# Fitting a minibinder's β-sheet to Mini-ribonuclease 3

On Mini-ribonuclease 3 from Thermotoga, neighboring helices form a surface where leucine and valine side chains lie among charged and polar ones. A 67-residue minibinder covers this surface with the strands of a β-sheet. Every structure and outcome here reflects a computer model's view of the interface, and none is a lab measurement.

Target sequence: MEKLFRFEAEPEKLPPAVLAYLGDAVLELIFRSRFTGDYRMSVIHERVKEHTSKHGQAWMLENIWNLLDEREQEIVKRAMNSKAAKRHGNDPTYRKSTGFEALIGYLFLKREFDRIEELLRVVMDLESLRKKNPGGSAQE

Starting binder: HNSIVRAMKKEDIEQIARDYLGDDSLDVELMDIISFGDDDTIVFRIEGRLRTFYFKNGDEPSVREVR

Predicted structure:
């Protein structure tokens, strides 16, 4: 499979918009593959959308921020401050989603697939905890 | 709600993971504490891998690893 892809030794030199463009596709593939077990397209579509929407991606970034090292945080900051990220009225949620996508695109081009898995596993664990323990939501 | 783990020293929080796994020799680093309602989620780096634990506050506090 990897022979189908072009990788980059120094993806940090690419424009943040290019990194986010790639990261969007990588995330879409990961979540579509993850949810094929539901069999029903309407269920698959909704579950993928929960994770690929700007709100879903902003939430993921917020919950992994402290787990990122300095180089990863720098990639996110550059993307959030890019012209492309600010196009939608400087919406903080849209900026965060762009940053998250740029991080994933960066890690993919560096061939850091285990790191992508590690970060997404933490997010999936946190999401699972929220669903099993709605007491936090129910207090609202 | 009162977070028991947020009031603890870092080293004592990290010992929760070693006690749960039954191995005092584990290399454990506290990475983050994230609140869900009245309870906390603790992310550790254990032997180089991120592992997530769920901590219930209250009169009978408890902890478990998230699968």
């Amino acid at each position: 499979m990897e022979k189908l892809f072009r990788f980059e030794a120094e993806p940090e030199k690419l424009p943040p918009a290019v990194l986010a463009y790639l990261g969007d596709a990588v995330l879409e593939l990961i979540f579509r593959s993850r949810f094929t077990g539901d069999y029903r397209m309407s269920v698959i579509h909704e579950r993928v959308k929960e994770h690929t929407s700007k709100h879903g991606q902003a939430w993921m970034l917020e919950n992994i921020w402290n787990l990122l090292d300095e180089r990863e945080q720098e990639i996110v900051k550059r993307a959030m401050n890019s012209k492309a990220a600010k196009r939608h009225g400087n919406d903080p949620t849209y900026r965060k989603s762009t940053g998250f996508e740029a991080l994933i695109g960066y890690l993919f081009l560096k061939r850091e697939f285990d790191r992508i898995e590690e970060l997404l596993r933490v997010v999936m664990d946190l999401e699972s905890l929220r669903k099993k323990n709605p007491g936090g939501s129910a207090q609202e | 709600h009162n977070s028991i783990v947020r009031a603890m020293k870092k080293e004592d929080i990290e010992q929760i993971a070693r006690d749960y796994l039954g191995d005092d020799s584990l290399d454990v680093e506290l990475m983050d504490i994230i609140s869900f309602g009245d309870d906390d989620t603790i992310v550790f780096r254990i032997e180089g891998r991120l592992r997530t634990f769920y901590f219930k506050n209250g009169d009978e506090p408890s902890v478990r690893e998230v699968r």

A script chooses the substitutions and applies them to the current lead, meaning the best design so far. Substitutions are always in the binder, and the starting sequence is the first lead.

## Strands 2 and 3

The first design makes the substitution V43A on strand 2, where the binder's valine rests against the target's L67 and V122. In this variant, the binder's predicted hold on the target is much weaker, and the model cannot place the binder reliably. Alanine lacks two of valine's methyl groups, so it probably falls short of these hydrophobic residues and leaves a gap between the proteins.

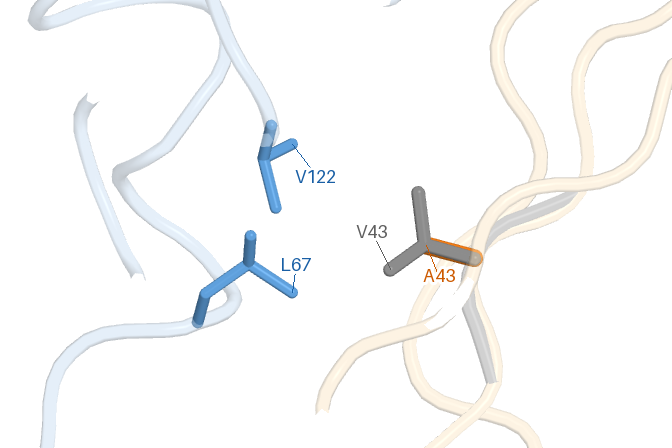
V43A laid onto the earlier design's pose, with the old side chain in gray, the new one in orange, and the target's L67 and V122 in blue. Throughout, dashed lines are the polar contacts of just the one model drawn; only those that persist from model to model count as bonds in the text.

R49P replaces a strand 3 arginine that sits near another positive charge, the target's R121. Predicted affinity falls far below that of the current lead, with no dependable binding arrangement. Removing a like charge could help in principle, but proline has no backbone NH and restricts the chain's shape. It may distort the strand just before the binder's L50, whose backbone hydrogen bonds to the target's E118.

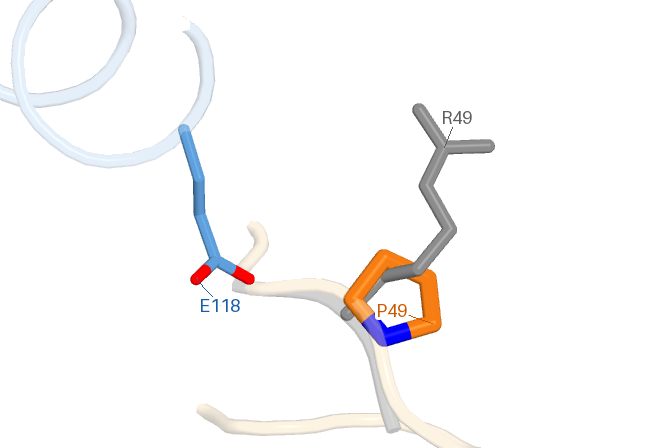
R49P laid onto the earlier design's pose, beside the target's E118.

L50A shortens that neighboring leucine, whose side chain touches the target's L67, E118 and V122. Judged against the current lead, it gives diminished binding in the prediction. The binder's placement becomes uncertain, so no new contacts can be trusted. Alanine can still form backbone hydrogen bonds, which points to lost side-chain packing as the likely cost.

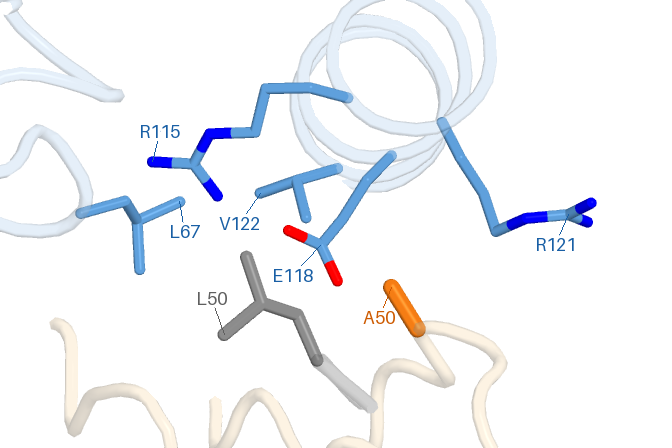
L50A with the target's L67, R115, E118, R121 and V122.

Farther along strand 3, K56M changes a lysine that has no consistent contact with the target. The modelled hold is weaker, and the binder again has no well-defined position. The contacts do not explain this result, though losing a charge might affect the binder itself.

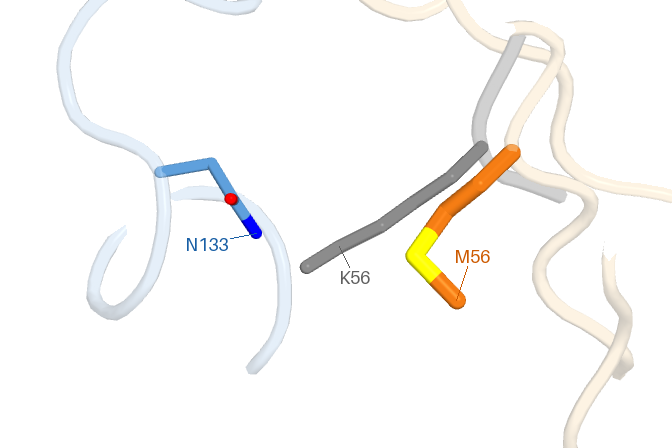
K56M near the target's N133.

L50Y puts an aromatic ring in place of the leucine that meets the target's L67, E118 and V122. Computed affinity declines, so the starting sequence remains the current lead. No reliable complex emerges. With both alanine and tyrosine faring worse than leucine, this site seems to need a particular shape, and a long, rigid ring may be hard to accommodate.

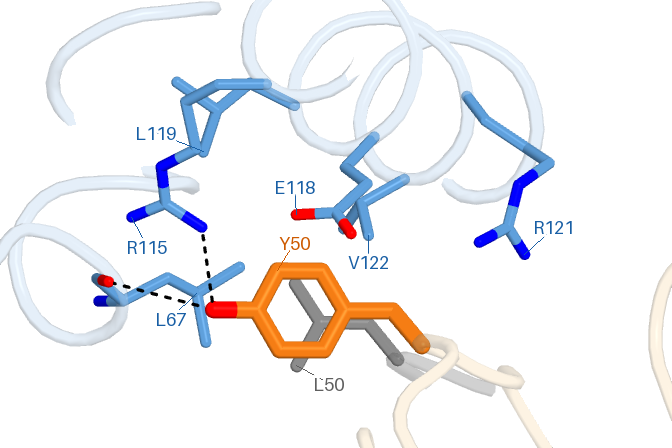
L50Y among the target's L67, R115, E118, L119, R121 and V122.

## Along strand 1

F36V trims a phenylalanine that lies against the target's L129 and R130. Compared with the current lead, it confers greatly improved predicted binding, and this design takes over as the lead.

Valine touches the same target residues, while contacts shift elsewhere. The binder's Y54 gains a hydrogen bond to the target's N133, and the binder's T41, L50 and T52 lose their packing against the target's L129, V122 and D125, respectively. Valine is well suited to β-strands, and its smaller size may let the sheet settle more comfortably on the helix. A design can evidently give up some contacts and still be favored.

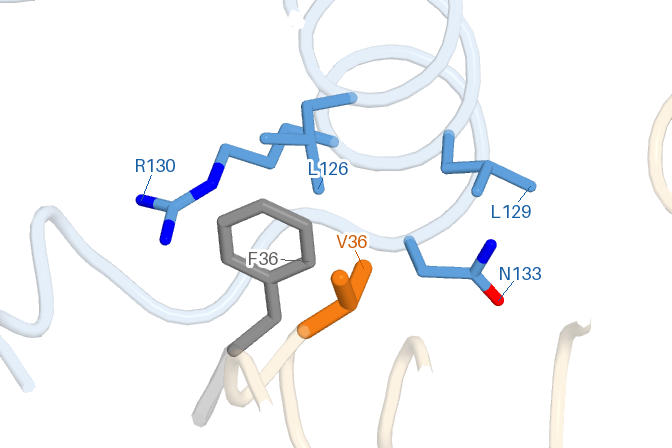
F36V with the target's L126, L129, R130 and N133.

With V36 in place, I34T alters an isoleucine that leans on the target's L126. The binder's hold is predicted to be much weaker. Threonine only grazes the target's N63 and L126, and renewed packing between the binder's L50 and the target's V122 does not make up for it. Both amino acids branch at the β-carbon and suit a strand, so the loss probably comes from threonine being shorter and more polar.

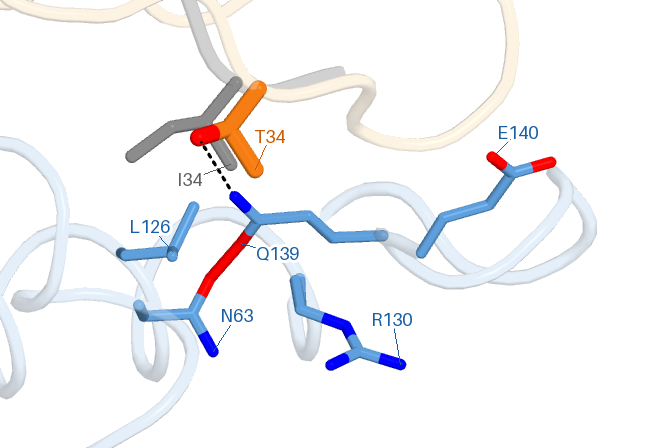
I34T with the target's N63, L126, R130, Q139 and E140.

## The patch around the target's L67

L50V changes a leucine that, in the current lead, touches the target's L67 and E118 and makes a backbone hydrogen bond to the latter. Predicted affinity drops sharply. Valine keeps both interactions with E118 but no longer reaches L67, while the binder's V66 picks up contact with the target's L129. Alanine, tyrosine and valine have now all fallen short at position 50, suggesting that leucine offers enough reach without excess bulk.

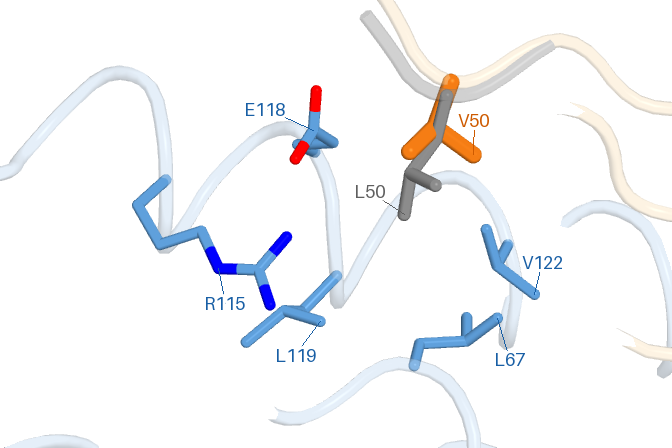
L50V with the target's L67, R115, E118, L119 and V122.

E11S/V43I combines two substitutions. The binder's E11, in helix 1, has no lasting contact with the target, and its V43 now packs only against the target's L67. Set against the current lead, the pair improves modelled binding, and both substitutions are carried forward.

S11 stays out of the interface. I43 spans the target's L67 and V122, and the binder's L50 regains its own contact with V122. Isoleucine's extra carbon plausibly fills this hydrophobic patch better, which would fit the poor showing of alanine at the same position. Neither substitution is tested alone, however, so the gain belongs to the pair.

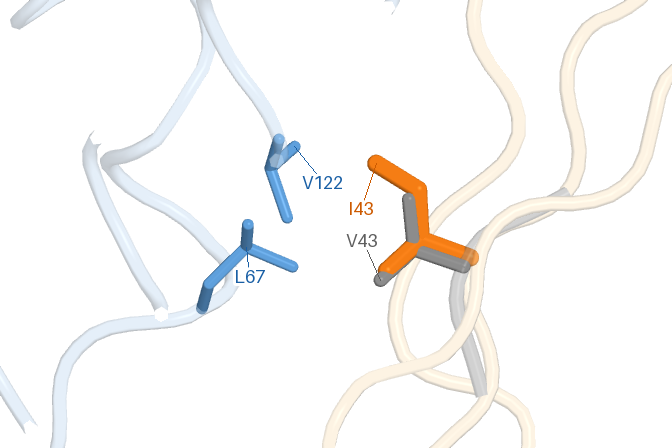
V43I with the target's L67 and V122.

## Around the target's L129 and N133

Y54F/R64Y changes two binder residues near the end of a target helix. Y54 rests on the target's L129 and hydrogen bonds to its N133, while R64, on strand 4, just brushes L129. In this variant the predicted hold is essentially unchanged, and the current lead stays. F54 packs against L129 and N133 without the hydrogen bond, Y64 makes only glancing contact with L129, and the binder's T41 gains packing on that same leucine. A flat result for a pair can mean either two neutral changes or two that cancel.

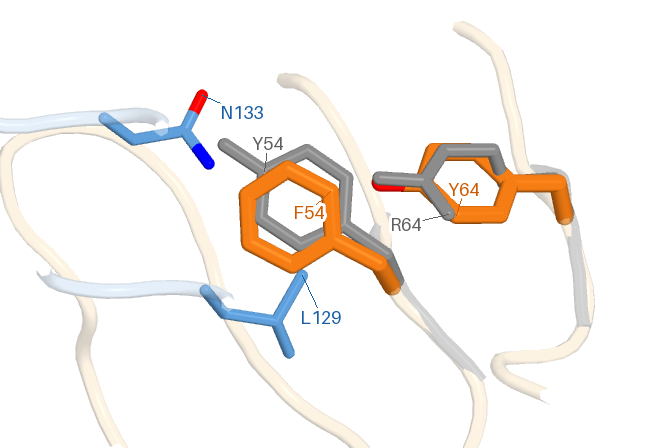
Y54F/R64Y with the target's L129 and N133.

Y54F alone keeps the ring that lies on the target's L129 and removes the hydroxyl available to its N133. Computed affinity declines from the current lead. As before, F54 touches both residues and the binder's T41 gains contact with L129, so the missing hydrogen bond is the likely cost. The comparison suggests that R64Y offsets this loss in the paired design, although its faint contact does not show how.

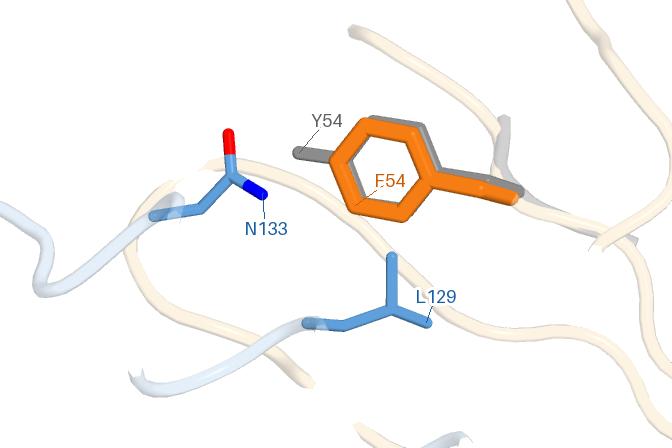
Y54F with the target's L129 and N133.

T41A shrinks a strand 2 threonine that, in the current lead, only skims the target's L126 and L129. The substitution confers better predicted binding, and this design becomes the current lead. Alanine touches those leucines just as lightly, but the binder's I34 now packs against the target's N63, and its T52 against the target's D125. Removing a polar, branched group opposite the leucines may allow the surrounding sheet to sit closer.

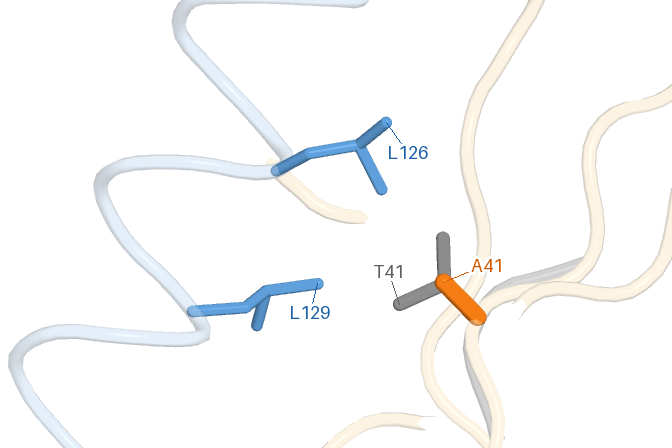
T41A opposite the target's L126 and L129.

Y54R replaces the tyrosine, which at this stage lies against the target's L129 and N133 and still hydrogen bonds to N133. The binder's expected hold is weaker. Arginine keeps the L129 contact but loses both interactions with N133. It can donate hydrogen bonds, but its flexible chain probably positions a polar group less well than tyrosine's rigid ring. Together with Y54F, this suggests that both ring and hydroxyl are useful.

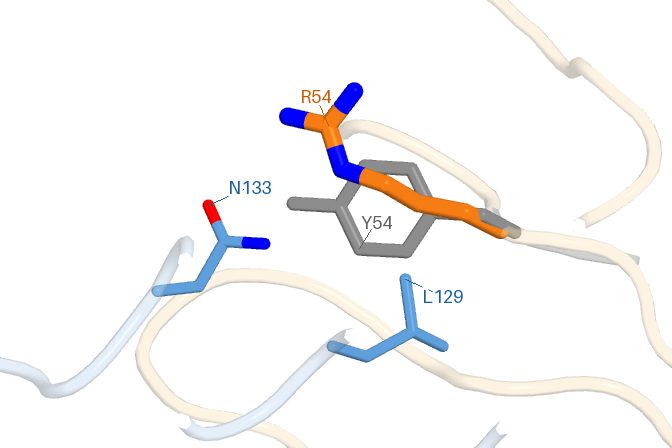
Y54R with the target's L129 and N133.

## The rim and beyond

S35P changes a strand 1 serine that has no regular partner on the target, though it lies between the binder's I34 and V36. Predicted affinity shows no real departure from the current lead, which is retained. Proline makes no steady contact either. Its tolerance here, unlike at position 49, suggests that the price of a proline depends on the local backbone.

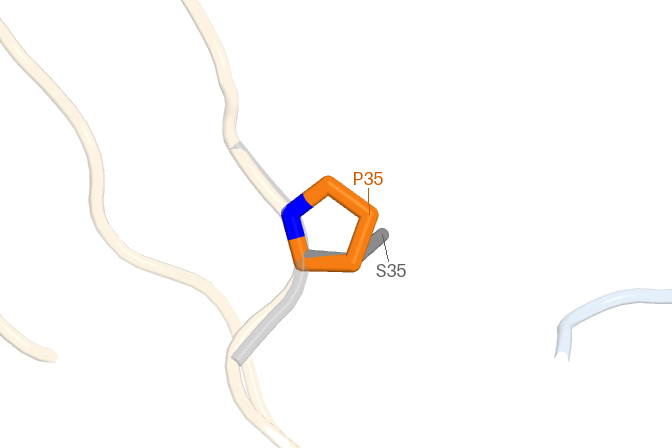
S35P, with no target residue close enough to be drawn.

A7N swaps a loop alanine that does not engage the target for a polar asparagine. Judged against the current lead, it leaves modelled binding about the same and is not kept. N7 also finds no consistent partner, which probably explains why the change matters so little.

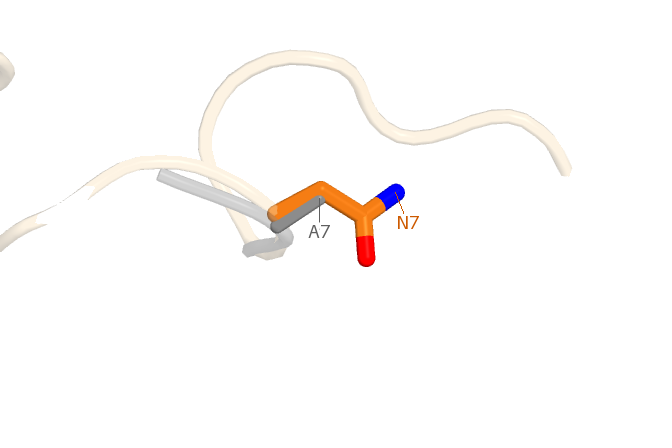
A7N, with no target residue near enough to appear.

R64K exchanges one positive side chain for another where the binder lightly touches the target's L129. The predicted hold is about the same, so the lead keeps its arginine. Lysine has no persistent contact with the target, implying that arginine's light touch contributes little.

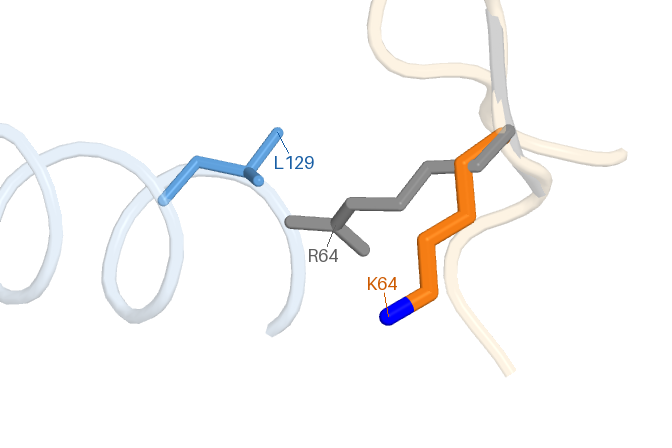
R64K near the target's L129.

## The center of the sheet

I43D/T52M alters neighboring strands. The binder's I43 sits on the target's L67 and V122, while its T52 both packs against and hydrogen bonds to the target's D125. Computed affinity falls far below that of the current lead.

The binder adopts a different pose, in which D43 forms a salt bridge with the target's R95 and M52 contacts the target's N81. Burying a charge against hydrophobic residues is costly, and methionine lacks threonine's hydroxyl, so either substitution could undermine the original arrangement. Their effects cannot be separated here, but a new salt bridge is clearly no guarantee of a better design.

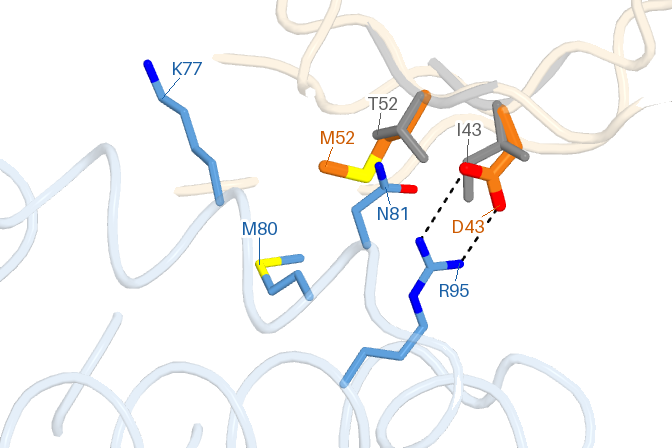
I43D/T52M with the old binder laid onto the new pose, alongside the target's K77, M80, N81 and R95.

## The whole interface

The best design overall is the one produced by T41A, carrying E11S/F36V/T41A/V43I relative to the start. Its predicted binding is far better than that of the starting binder, and the model is confident in its interface.

Final binder: HNSIVRAMKKSDIEQIARDYLGDDSLDVELMDIISVGDDDAIIFRIEGRLRTFYFKNGDEPSVREVR

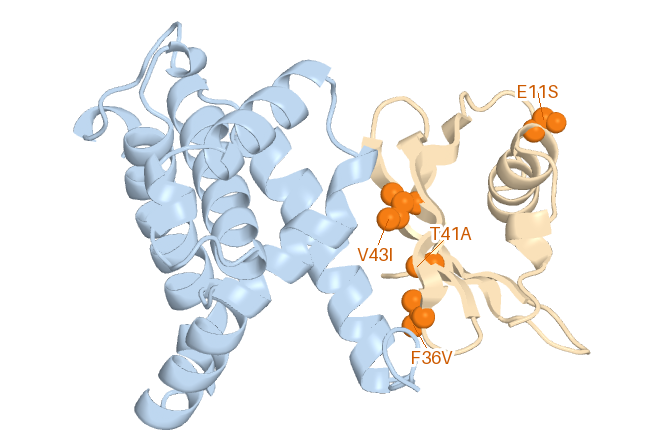
The final complex, with the target in pale blue, the binder in pale orange, and the side chains changed by E11S/F36V/T41A/V43I as orange spheres.

The predictions favor a sheet that lays medium-sized aliphatic side chains over the target's L67, V122, L126 and L129. In the binder, that means leucine at 50, isoleucine at 34, and valine in preference to phenylalanine at 36. Position 43 calls for a branched hydrophobic residue, with isoleucine favored in a design that also carries E11S. At 41, a small alanine does better than threonine.

Polar contacts surround this core. Tyrosine is preferred at binder position 54, where it can both cover the target's L129 and hydrogen bond to its N133. The final model also has hydrogen bonds from the binder's D32 to the target's N66, from its T52 to the target's D125, and from its L50 backbone to the target's E118 and R121, though no design isolates their value.

Binder positions 7, 35 and 64 tolerate the substitutions tried. The predictions argue against shortening the side chains at 34, 43 or 50, putting an aromatic ring at 36 or 50, and introducing proline at 49 or methionine at 56. They also suggest keeping polar and charged groups away from the target's hydrophobic patch.